# Antibody variants against a DnaA N-terminal domain-containing protein

The target was a DnaA N-terminal domain-containing protein from Actinomycetota.

Target sequence: MGLDLLTLKAQWNDVLDCLERKDRIAWMAFFDARLASFDGTVLFLDYSDARKFGSSHEYQQARISHLTALKESMTEVLGENIEIQEIA

Starting Fv, numbered sequentially along each chain: VH: QVQLVQSGAEVKKPGASVKVSCKASGYTFTDYIYHWVRQAPGQGLEWMGYISPGEEYIKYNEKFKGKATMTSDTSASTAYMELSSLRSDDTAVYYCARSLKSLPYLDYWGQGTTVTVSS VL: DIVMTQSPSTLSASVGDRVTITCKASQSILKFLAWYQQKPGKAPKLLISDASSLESGVPSRFSGSGSGTEFTLTISSLQPDDFATYFCQQNYLSPYTFGQGTKLEIK

Structure prediction before any mutation:
């Protein structure tokens, strides 16, 4: 089964729920992400709306350090290894 | 100035449904998450769930799955909660409250909506 | 679900007293705890976020402390406006449960 962006969006709530249970700090860092695009290998996350909130800038470094928990949650829910990149 | 204004009190018969509204003003509606909290007469507070505007993400307390349905209307800056198949033990005050998306503490609350279910 | 247990359930005190309310979590919630004040017929009001961060407009006689499983709300010199019911709530893991409340009454 090939994943596409629509499928990822449909399952993203399950990924976030898994992440909250696995790592509350990681969940806090990734909760506000929008799924911008998926090229079949890399999912690009957009935090531009989160940057409007006063807390969003402080989470960028936490997002880098917590990527493992997010990838584990995605693998658990989606069954696929997906790389993550943030849109600048 | 931040405000959450809820719809008025409702009296319903068992088996009916009710939809409570929560209209936001004084800020950008889509920058926040909307939580629903119930308080039965003389009782404490009970978290029911939250909705991210545009229905992009909804989380229910399992206790209220099937009872409560949360929706929002971004063009009206309004969150809604519908309660179905009402029973007398659904009699309570229902509050909406907001939080930041990454910090789920409830900094502003609506005035509450009393729902009374009686035969 | 994470159970939040407040003590005492009811507290009688006089104006000017120092009062302390305790909230205990059934597991570590780090510092993801808020305190609310509720007066009869009114919505709750946020007093403290992140265990100890005082919300804007809340009098400095209110303070919060704790981390992990045990948290306290302290009112250093009780005022007439402070007679209310106080609730803690964890926001570490959904469902974001409240404590049962502490009613603070005039002695």
């Amino acid at each position: 089964m090939g994943l596409d962006l629509l499928t990822l969006k449909a399952q993203w709530n399950d990924v976030l729920d898994c992440l909250e249970r696995k790592d509350r700090i990681a969940w806090m860092a990734f909760f506000d992400a929008r799924l911008a695009s998926f090229d079949g290998t890399v999912l690009f996350l957009d935090y531009s709306d989160a940057r409007k909130f006063g807390s969003s800038h402080e989470y960028q470094q936490a997002r880098i350090s917590h990527l493992t928990a997010l990838k584990e949650s995605m693998t658990e829910v989606l069954g696929e290894n997906i790389e993550i990149q943030e849109i600048a | 100035q931040v405000q959450l204004v809820q719809s008025g009190a409702e009296v319903k018969k068992p088996g009916a449904s009710v939809k409570v509204s929560c209209k936001a003003s004084g800020y950008t509606f889509t920058d926040y998450i909307y939580h629903w909290v119930r308080q039965a007469p003389g009782q404490g507070l009970e978290w029911m769930g939250y909705i991210s505007p545009g229905e992009e993400y909804i989380k229910y307390n399992e206790k209220f799955k099937g009872k409560a349905t949360m929706t929002s209307d971004t063009s009206a800056s309004t969150a809604y909660m519908e309660l179905s198949s009402l029973r007398s033990d659904d009699t309570a005050v229902y509050y909406c409250a907001r939080s930041l998306k990454s910090l789920p503490y409830l900094d502003y609350w609506g005035q509450g909506t009393t729902v009374t279910v009686s035969s | 679900d994470i159970v939040m247990t407040q003590s005492p359930s009811t507290l009688s005190a006089s104006v000017g007293d120092r009062v302390t309310i305790t909230c205990k979590a059934s597991q570590s919630i780090l510092k993801f705890l808020a305190w609310y004040q509720q007066k009869p017929g009114k919505a709750p009001k946020l007093l403290i976020s992140d265990a100890s961060s005082l919300e804007s407009g809340v009098p400095s006689r209110f303070s919060g402390s704790g981390s992990g499983t045990e948290f306290t709300l302290t009112i250093s010199s009780l005022q007439p406006d402070d007679f209310a019911t106080y609730f803690c709530q964890q926001n570490y893991l959904s469902p974001y449960t409240f404590g049962q409340g502490t009613k603070l009454e005039i002695k």

All structures and effects described here were computed rather than measured experimentally.

## CDR-H2 and neighbouring loops

VH Y57->R was predicted to strengthen binding. The tyrosine had rested against target N13, L16 and F31 and hydrogen-bonded to D17 (residues without a VH or VL label are the target's). Arginine stayed against N13 and L16 but bonded to the backbone of F31 and A33, suggesting that exposed carbonyls suited a long hydrogen-bond donor. This mutant became the parent sequence.

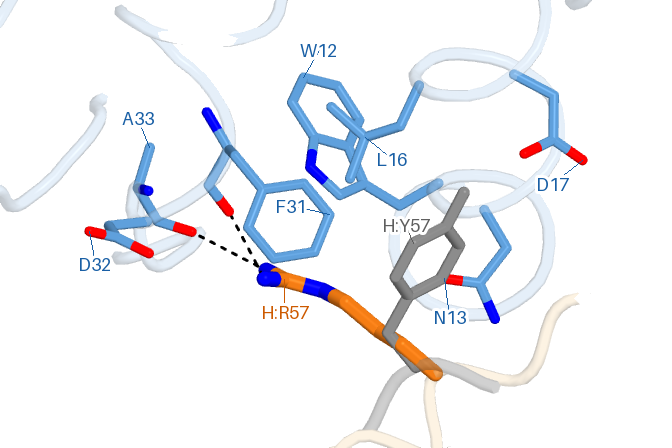
VH Y57->R near target N13, L16, D17, F31 and A33, with the old side chain gray, the new one orange and target residues blue. These views use one predicted model apiece and draw its polar contacts as dashes; the description keeps to bonds found in a majority of the models.

VH I33->T/P53->F was computed to be favorable. Neither original residue had made a steady contact. The CDR-H1 threonine only grazed F31, whereas the phenylalanine lay against F31, D32 and R34. VH S52 also gained contact with F31, and VH D31 with target F53. The ring plausibly buried more surface, although neither change was tested alone. Both entered the parent sequence.

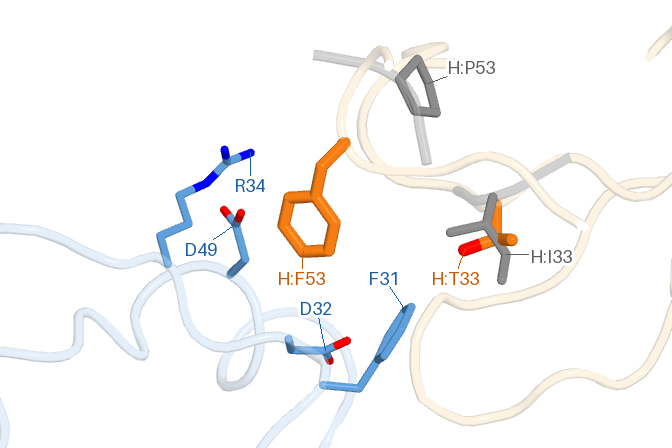
VH I33->T/P53->F near target F31, D32 and R34, with the old binder superimposed on the new pose.

VH K59->N was predicted to weaken binding. Lysine had formed a salt bridge with D17, while the shorter, uncharged asparagine scarcely reached D17 or E20. A new salt bridge between VH E56 and R34 apparently did not compensate.

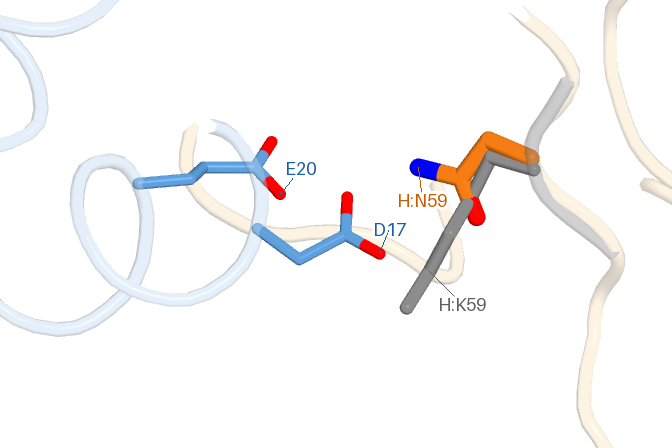
VH K59->N beside target D17 and E20.

The mutant VH D31->E/VL L93->I was predicted to be deleterious. Glutamate preserved a salt bridge to K52 but lost the contact with target F53. In CDR-L3, leucine had lain along E20 and R21, whereas isoleucine only brushed E20. VH F53 also left F31, and either change could have been responsible.

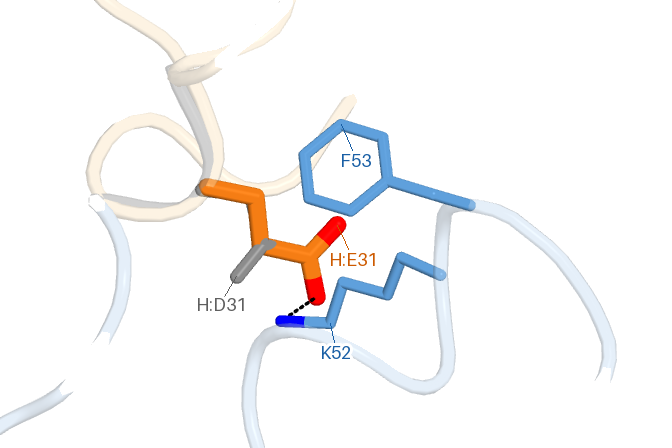
VH D31->E beside target K52 and F53.

For VH S52->I, the computed effect was unfavorable. Both residues touched F31, but VH F53 lost its contacts with F31, D32 and R34. The branched side chain may have displaced the neighbouring ring, outweighing a new backbone hydrogen bond from VH I58 to N13.

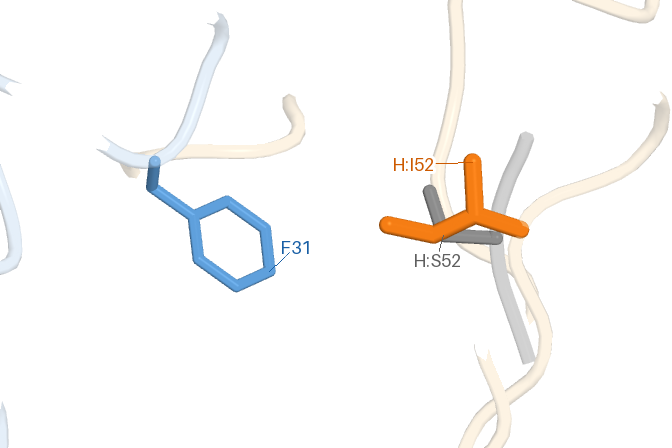
VH S52->I beside target F31.

Weaker binding was predicted for VH R57->A. In the parent sequence, arginine contacted L16 and F31 and bonded to the A33 backbone; alanine kept only F31. VH E55 settled against K9, W12 and R34 while VH F53 lost its contacts, suggesting that arginine had also helped position the loop.

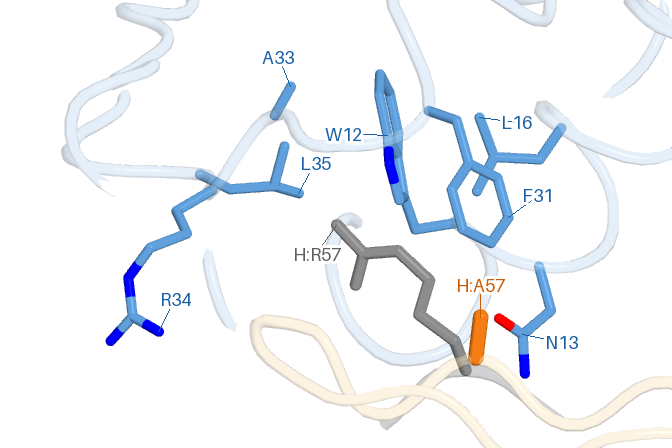
VH R57->A among target W12, L16, F31, A33 and R34.

VH S52->R was predicted to be neutral. Arginine exchanged the serine's contact with F31 for a salt bridge to D32, and the CDR-H2 backbone gained hydrogen bonds to N13. These gains seemed to be offset as VH F53 and VH K101 left F31 and VH P104 left W27. The parent sequence kept serine.

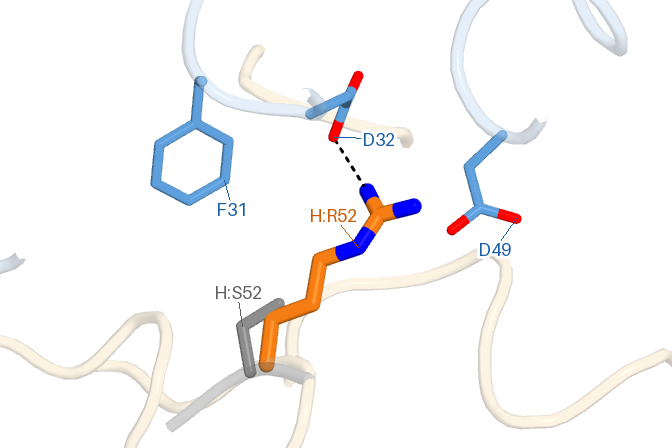
VH S52->R near target F31, D32 and D49.

## CDR-L3 and the heavy-chain loops at charged target residues

VL L93->P was computed to be strongly unfavorable. Proline gave up the leucine's packing against E20 and R21, retaining only a glancing contact with E20. That loss alone hardly explained so large an effect; proline may also have constrained a loop that gripped the target through its backbone.

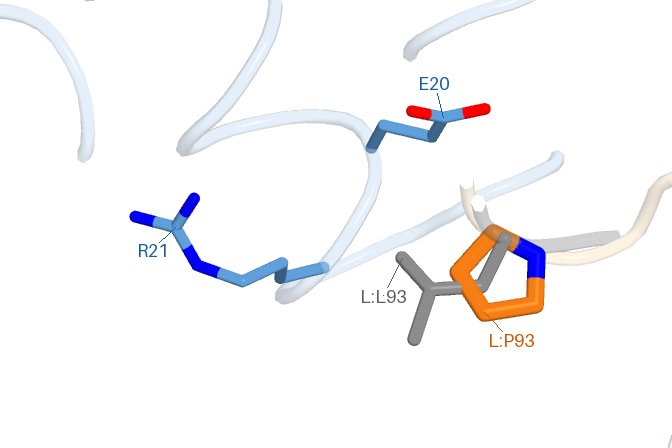
VL L93->P beside target E20 and R21.

VH F53->Y/VL Y96->K was predicted to weaken binding. The new tyrosine hydrogen-bonded to D32 and reached D49, but left F31. Lysine replaced a hydrogen bond to E20 with a salt bridge, yet brought its positive charge close to R24. Repulsion, lost aromatic packing or both could have outweighed the added polar contacts.

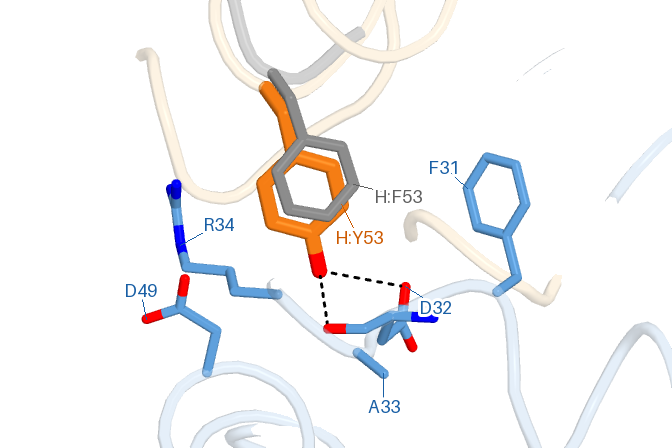
VH F53->Y near target F31, D32, R34 and D49.

A strongly deleterious effect was predicted for VH K59->D/K101->Y. In the parent sequence, VH K59 paired with D17, and VH K101 in CDR-H3 lay against F31, near the like-charged R34. The mutant could not be placed reliably, so its contacts were unknown, although an aspartate facing D17 would be expected to be repelled.

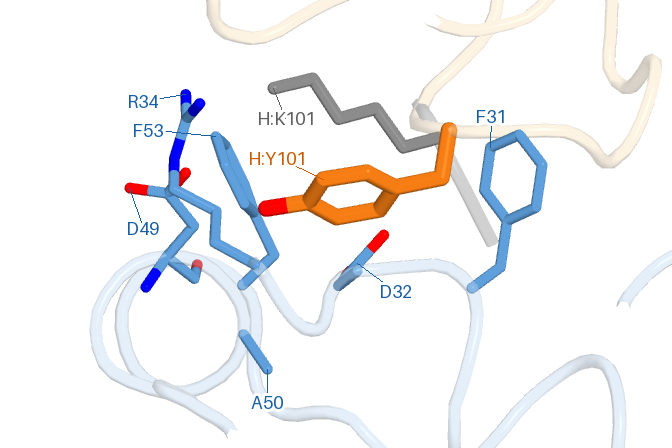
VH K101->Y near target F31, D32, R34 and F53, with the mutant superimposed on the earlier design's pose.

VH K101->G left predicted binding essentially unchanged and was not retained. Glycine only skimmed F31, D32 and target F53, but removed the charge near R34, while VH S102 gained contact with F31 and a hydrogen bond to the M28 backbone. These gains perhaps balanced the reduced packing and the lost salt bridge between VH D31 and K52.

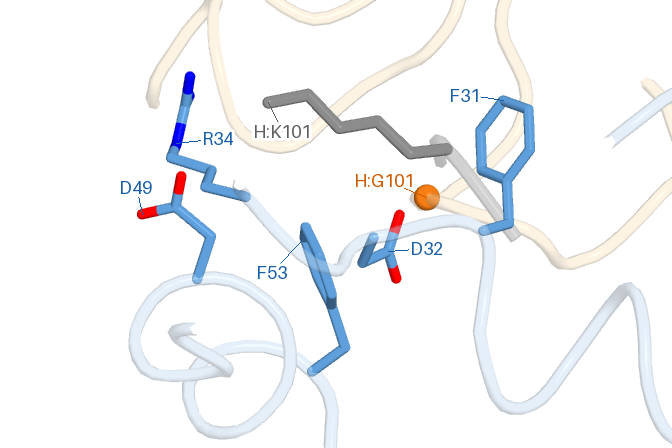
VH K101->G near target F31, D32, R34 and F53.

VH R57->V/VL S94->H was predicted to weaken binding greatly. Valine still touched L16 and F31 but could not bond to the A33 backbone, and VH F53 disengaged as it had with alanine. Histidine kept a hydrogen bond to E20, but the one made by the serine's backbone disappeared. The two contributions could not be separated.

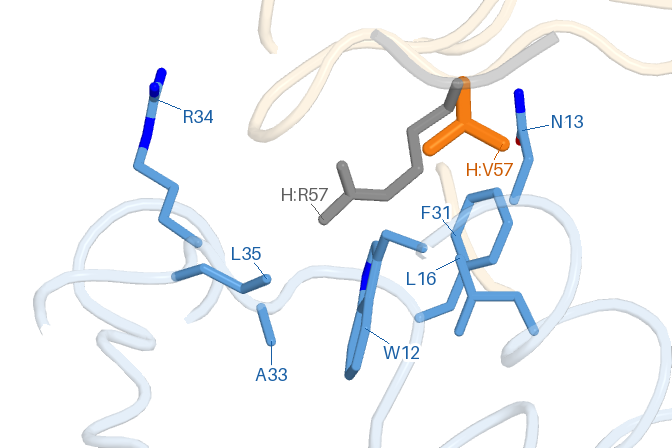
VH R57->V among target W12, L16, F31, A33 and L35.

The pair VH I58->A/VL L93->D was computed to be highly unfavorable. Isoleucine had made only marginal contact with N13, whereas leucine had covered E20 and R21. No dependable complex was obtained, so repulsion between the new aspartate and E20 remained a conjecture.

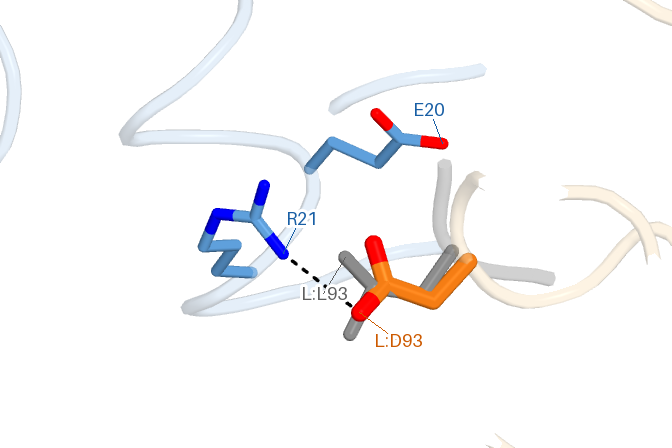
VL L93->D beside target E20 and R21.

## The surface around target M28 and F31

VH Y50->G/L103->V was predicted to be severely deleterious. The CDR-H2 tyrosine had pressed against F31 and the CDR-H3 leucine had lightly touched M28; neither replacement held a steady contact. VH S52 and VH F53 also left F31. The tyrosine may have supported this whole cluster, though its removal was not examined alone.

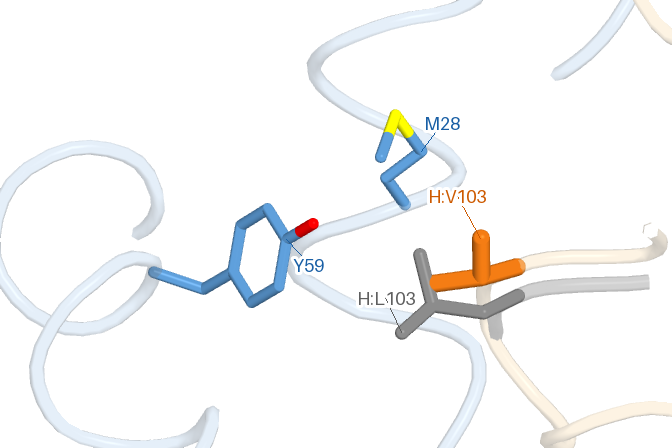
VH L103->V near target M28 and Y59.

Much weaker binding was computed for VH T33->I/R57->D. Threonine had barely met F31, while arginine had engaged L16, F31 and the A33 backbone. The modelled complex was too uncertain to assign contacts. Aspartate would lack the arginine's reach and hydrogen-bond donors, but the isoleucine could also have contributed.

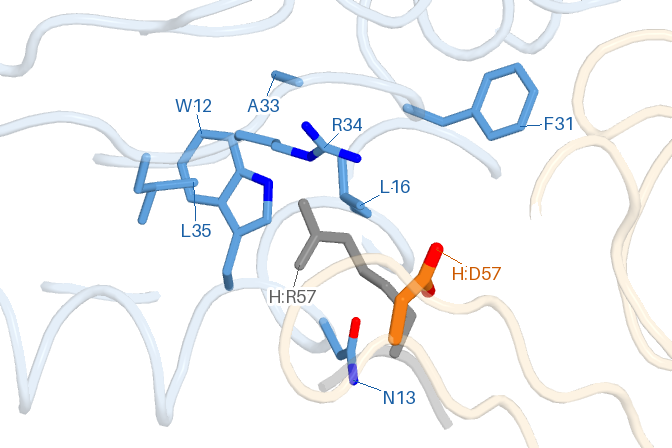
VH R57->D among target L16, F31 and A33.

VH F53->Y/VL F32->W was computed to be unfavorable. Here tyrosine kept the phenylalanine's contacts, reached D49 and hydrogen-bonded to D32. In CDR-L1, phenylalanine had spanned R24, I25 and M28, whereas tryptophan touched only M28. A poorer fit of the larger ring against the helix was plausible, but tyrosine, present in two unfavorable pairs, could not be excluded as a cause.

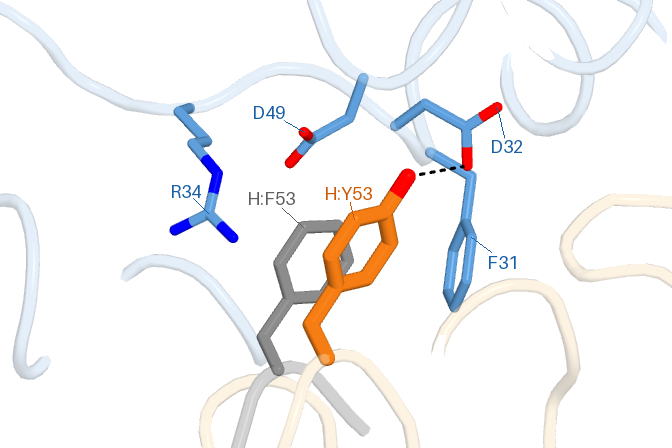
VH F53->Y beside target F31, D32, R34 and D49.

For VH K101->V, the predicted effect was deleterious. Valine retained contact with F31 and removed the charge near R34, but VH S52 and VH F53 left F31, and VH D31 left target F53. Since glycine had been tolerated, the cost probably arose from branching near the backbone rather than from losing lysine.

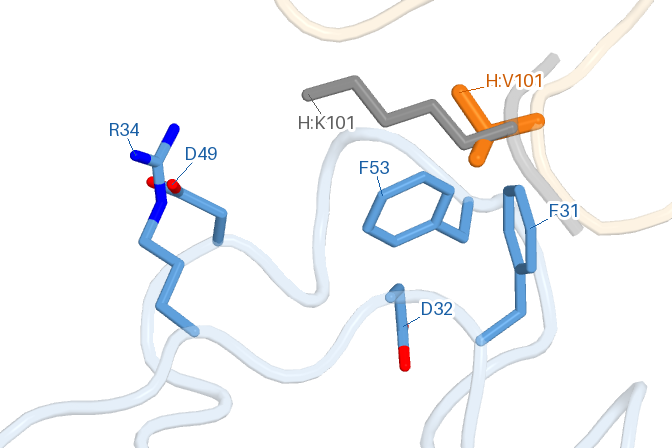
VH K101->V near target F31, R34 and F53.

VH S102->G/P104->M was predicted to be beneficial. Glycine gave up the serine's contact with M28 but kept its backbone hydrogen bond to D32. Proline had touched only W27, while methionine reached both W27 and F31. VH K101 lost contact with F31, and VL N91 lost a hydrogen bond to R24. Fuller coverage of the aromatic surface, a more flexible loop or both may have outweighed these losses. Both changes were retained.

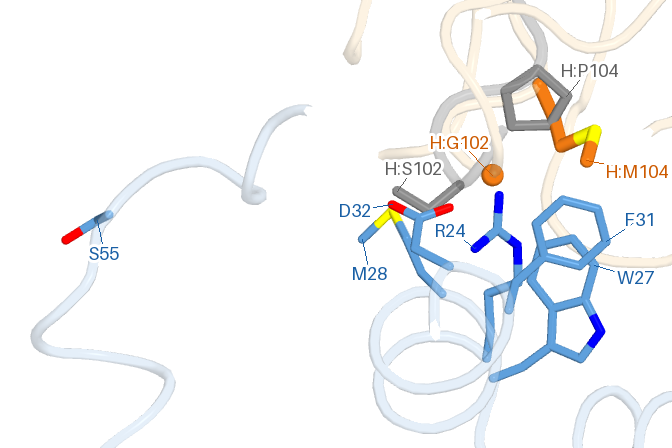
VH S102->G/P104->M near target W27, M28, F31 and D32.

## The whole interface

The best design carried VH I33->T/P53->F/Y57->R/S102->G/P104->M with an unchanged VL. It was predicted to bind far more strongly than the starting Fv, and its interface was modelled with moderate confidence.

Final sequence: VH: QVQLVQSGAEVKKPGASVKVSCKASGYTFTDYTYHWVRQAPGQGLEWMGYISFGEERIKYNEKFKGKATMTSDTSASTAYMELSSLRSDDTAVYYCARSLKGLMYLDYWGQGTTVTVSS VL: DIVMTQSPSTLSASVGDRVTITCKASQSILKFLAWYQQKPGKAPKLLISDASSLESGVPSRFSGSGSGTEFTLTISSLQPDDFATYFCQQNYLSPYTFGQGTKLEIK

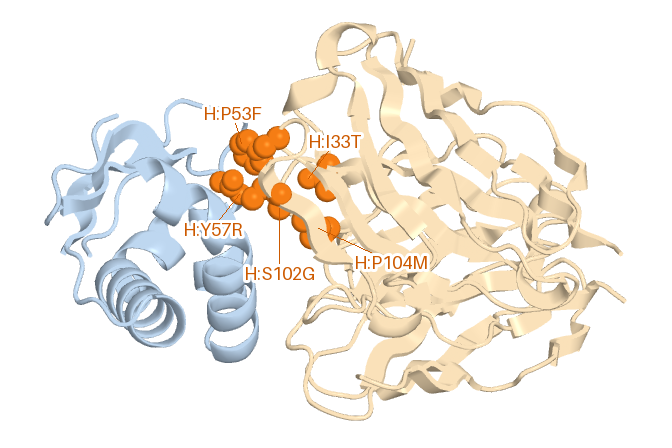
The final complex, with the target pale blue, the binder pale orange and side chains that differ from the start as orange spheres.

The predictions favored a binder that surrounded target F31 with aromatic residues at VH 50 and VH 53 and extended over W27 with methionine at VH 104, accompanied by glycine at VH 102. Around this core, they favored arginine at VH 57 to bond with the target backbone and lysine at VH 59 to pair with D17. In VL, they favored keeping phenylalanine at 32 against R24, I25 and M28, leucine at 93 along E20 and R21, and uncharged hydrogen-bond donors, serine at 94 and tyrosine at 96, facing E20. Several of these preferences rested only on paired changes.

The predictions disfavored shorter side chains at VH 57 and VH 59, β-branched residues at VH 52 and VH 101, proline at VL 93 and, less certainly, acidic residues facing D17 or E20. Added polar contacts brought no predicted gain when they came at the expense of VH F53 packing against target F31.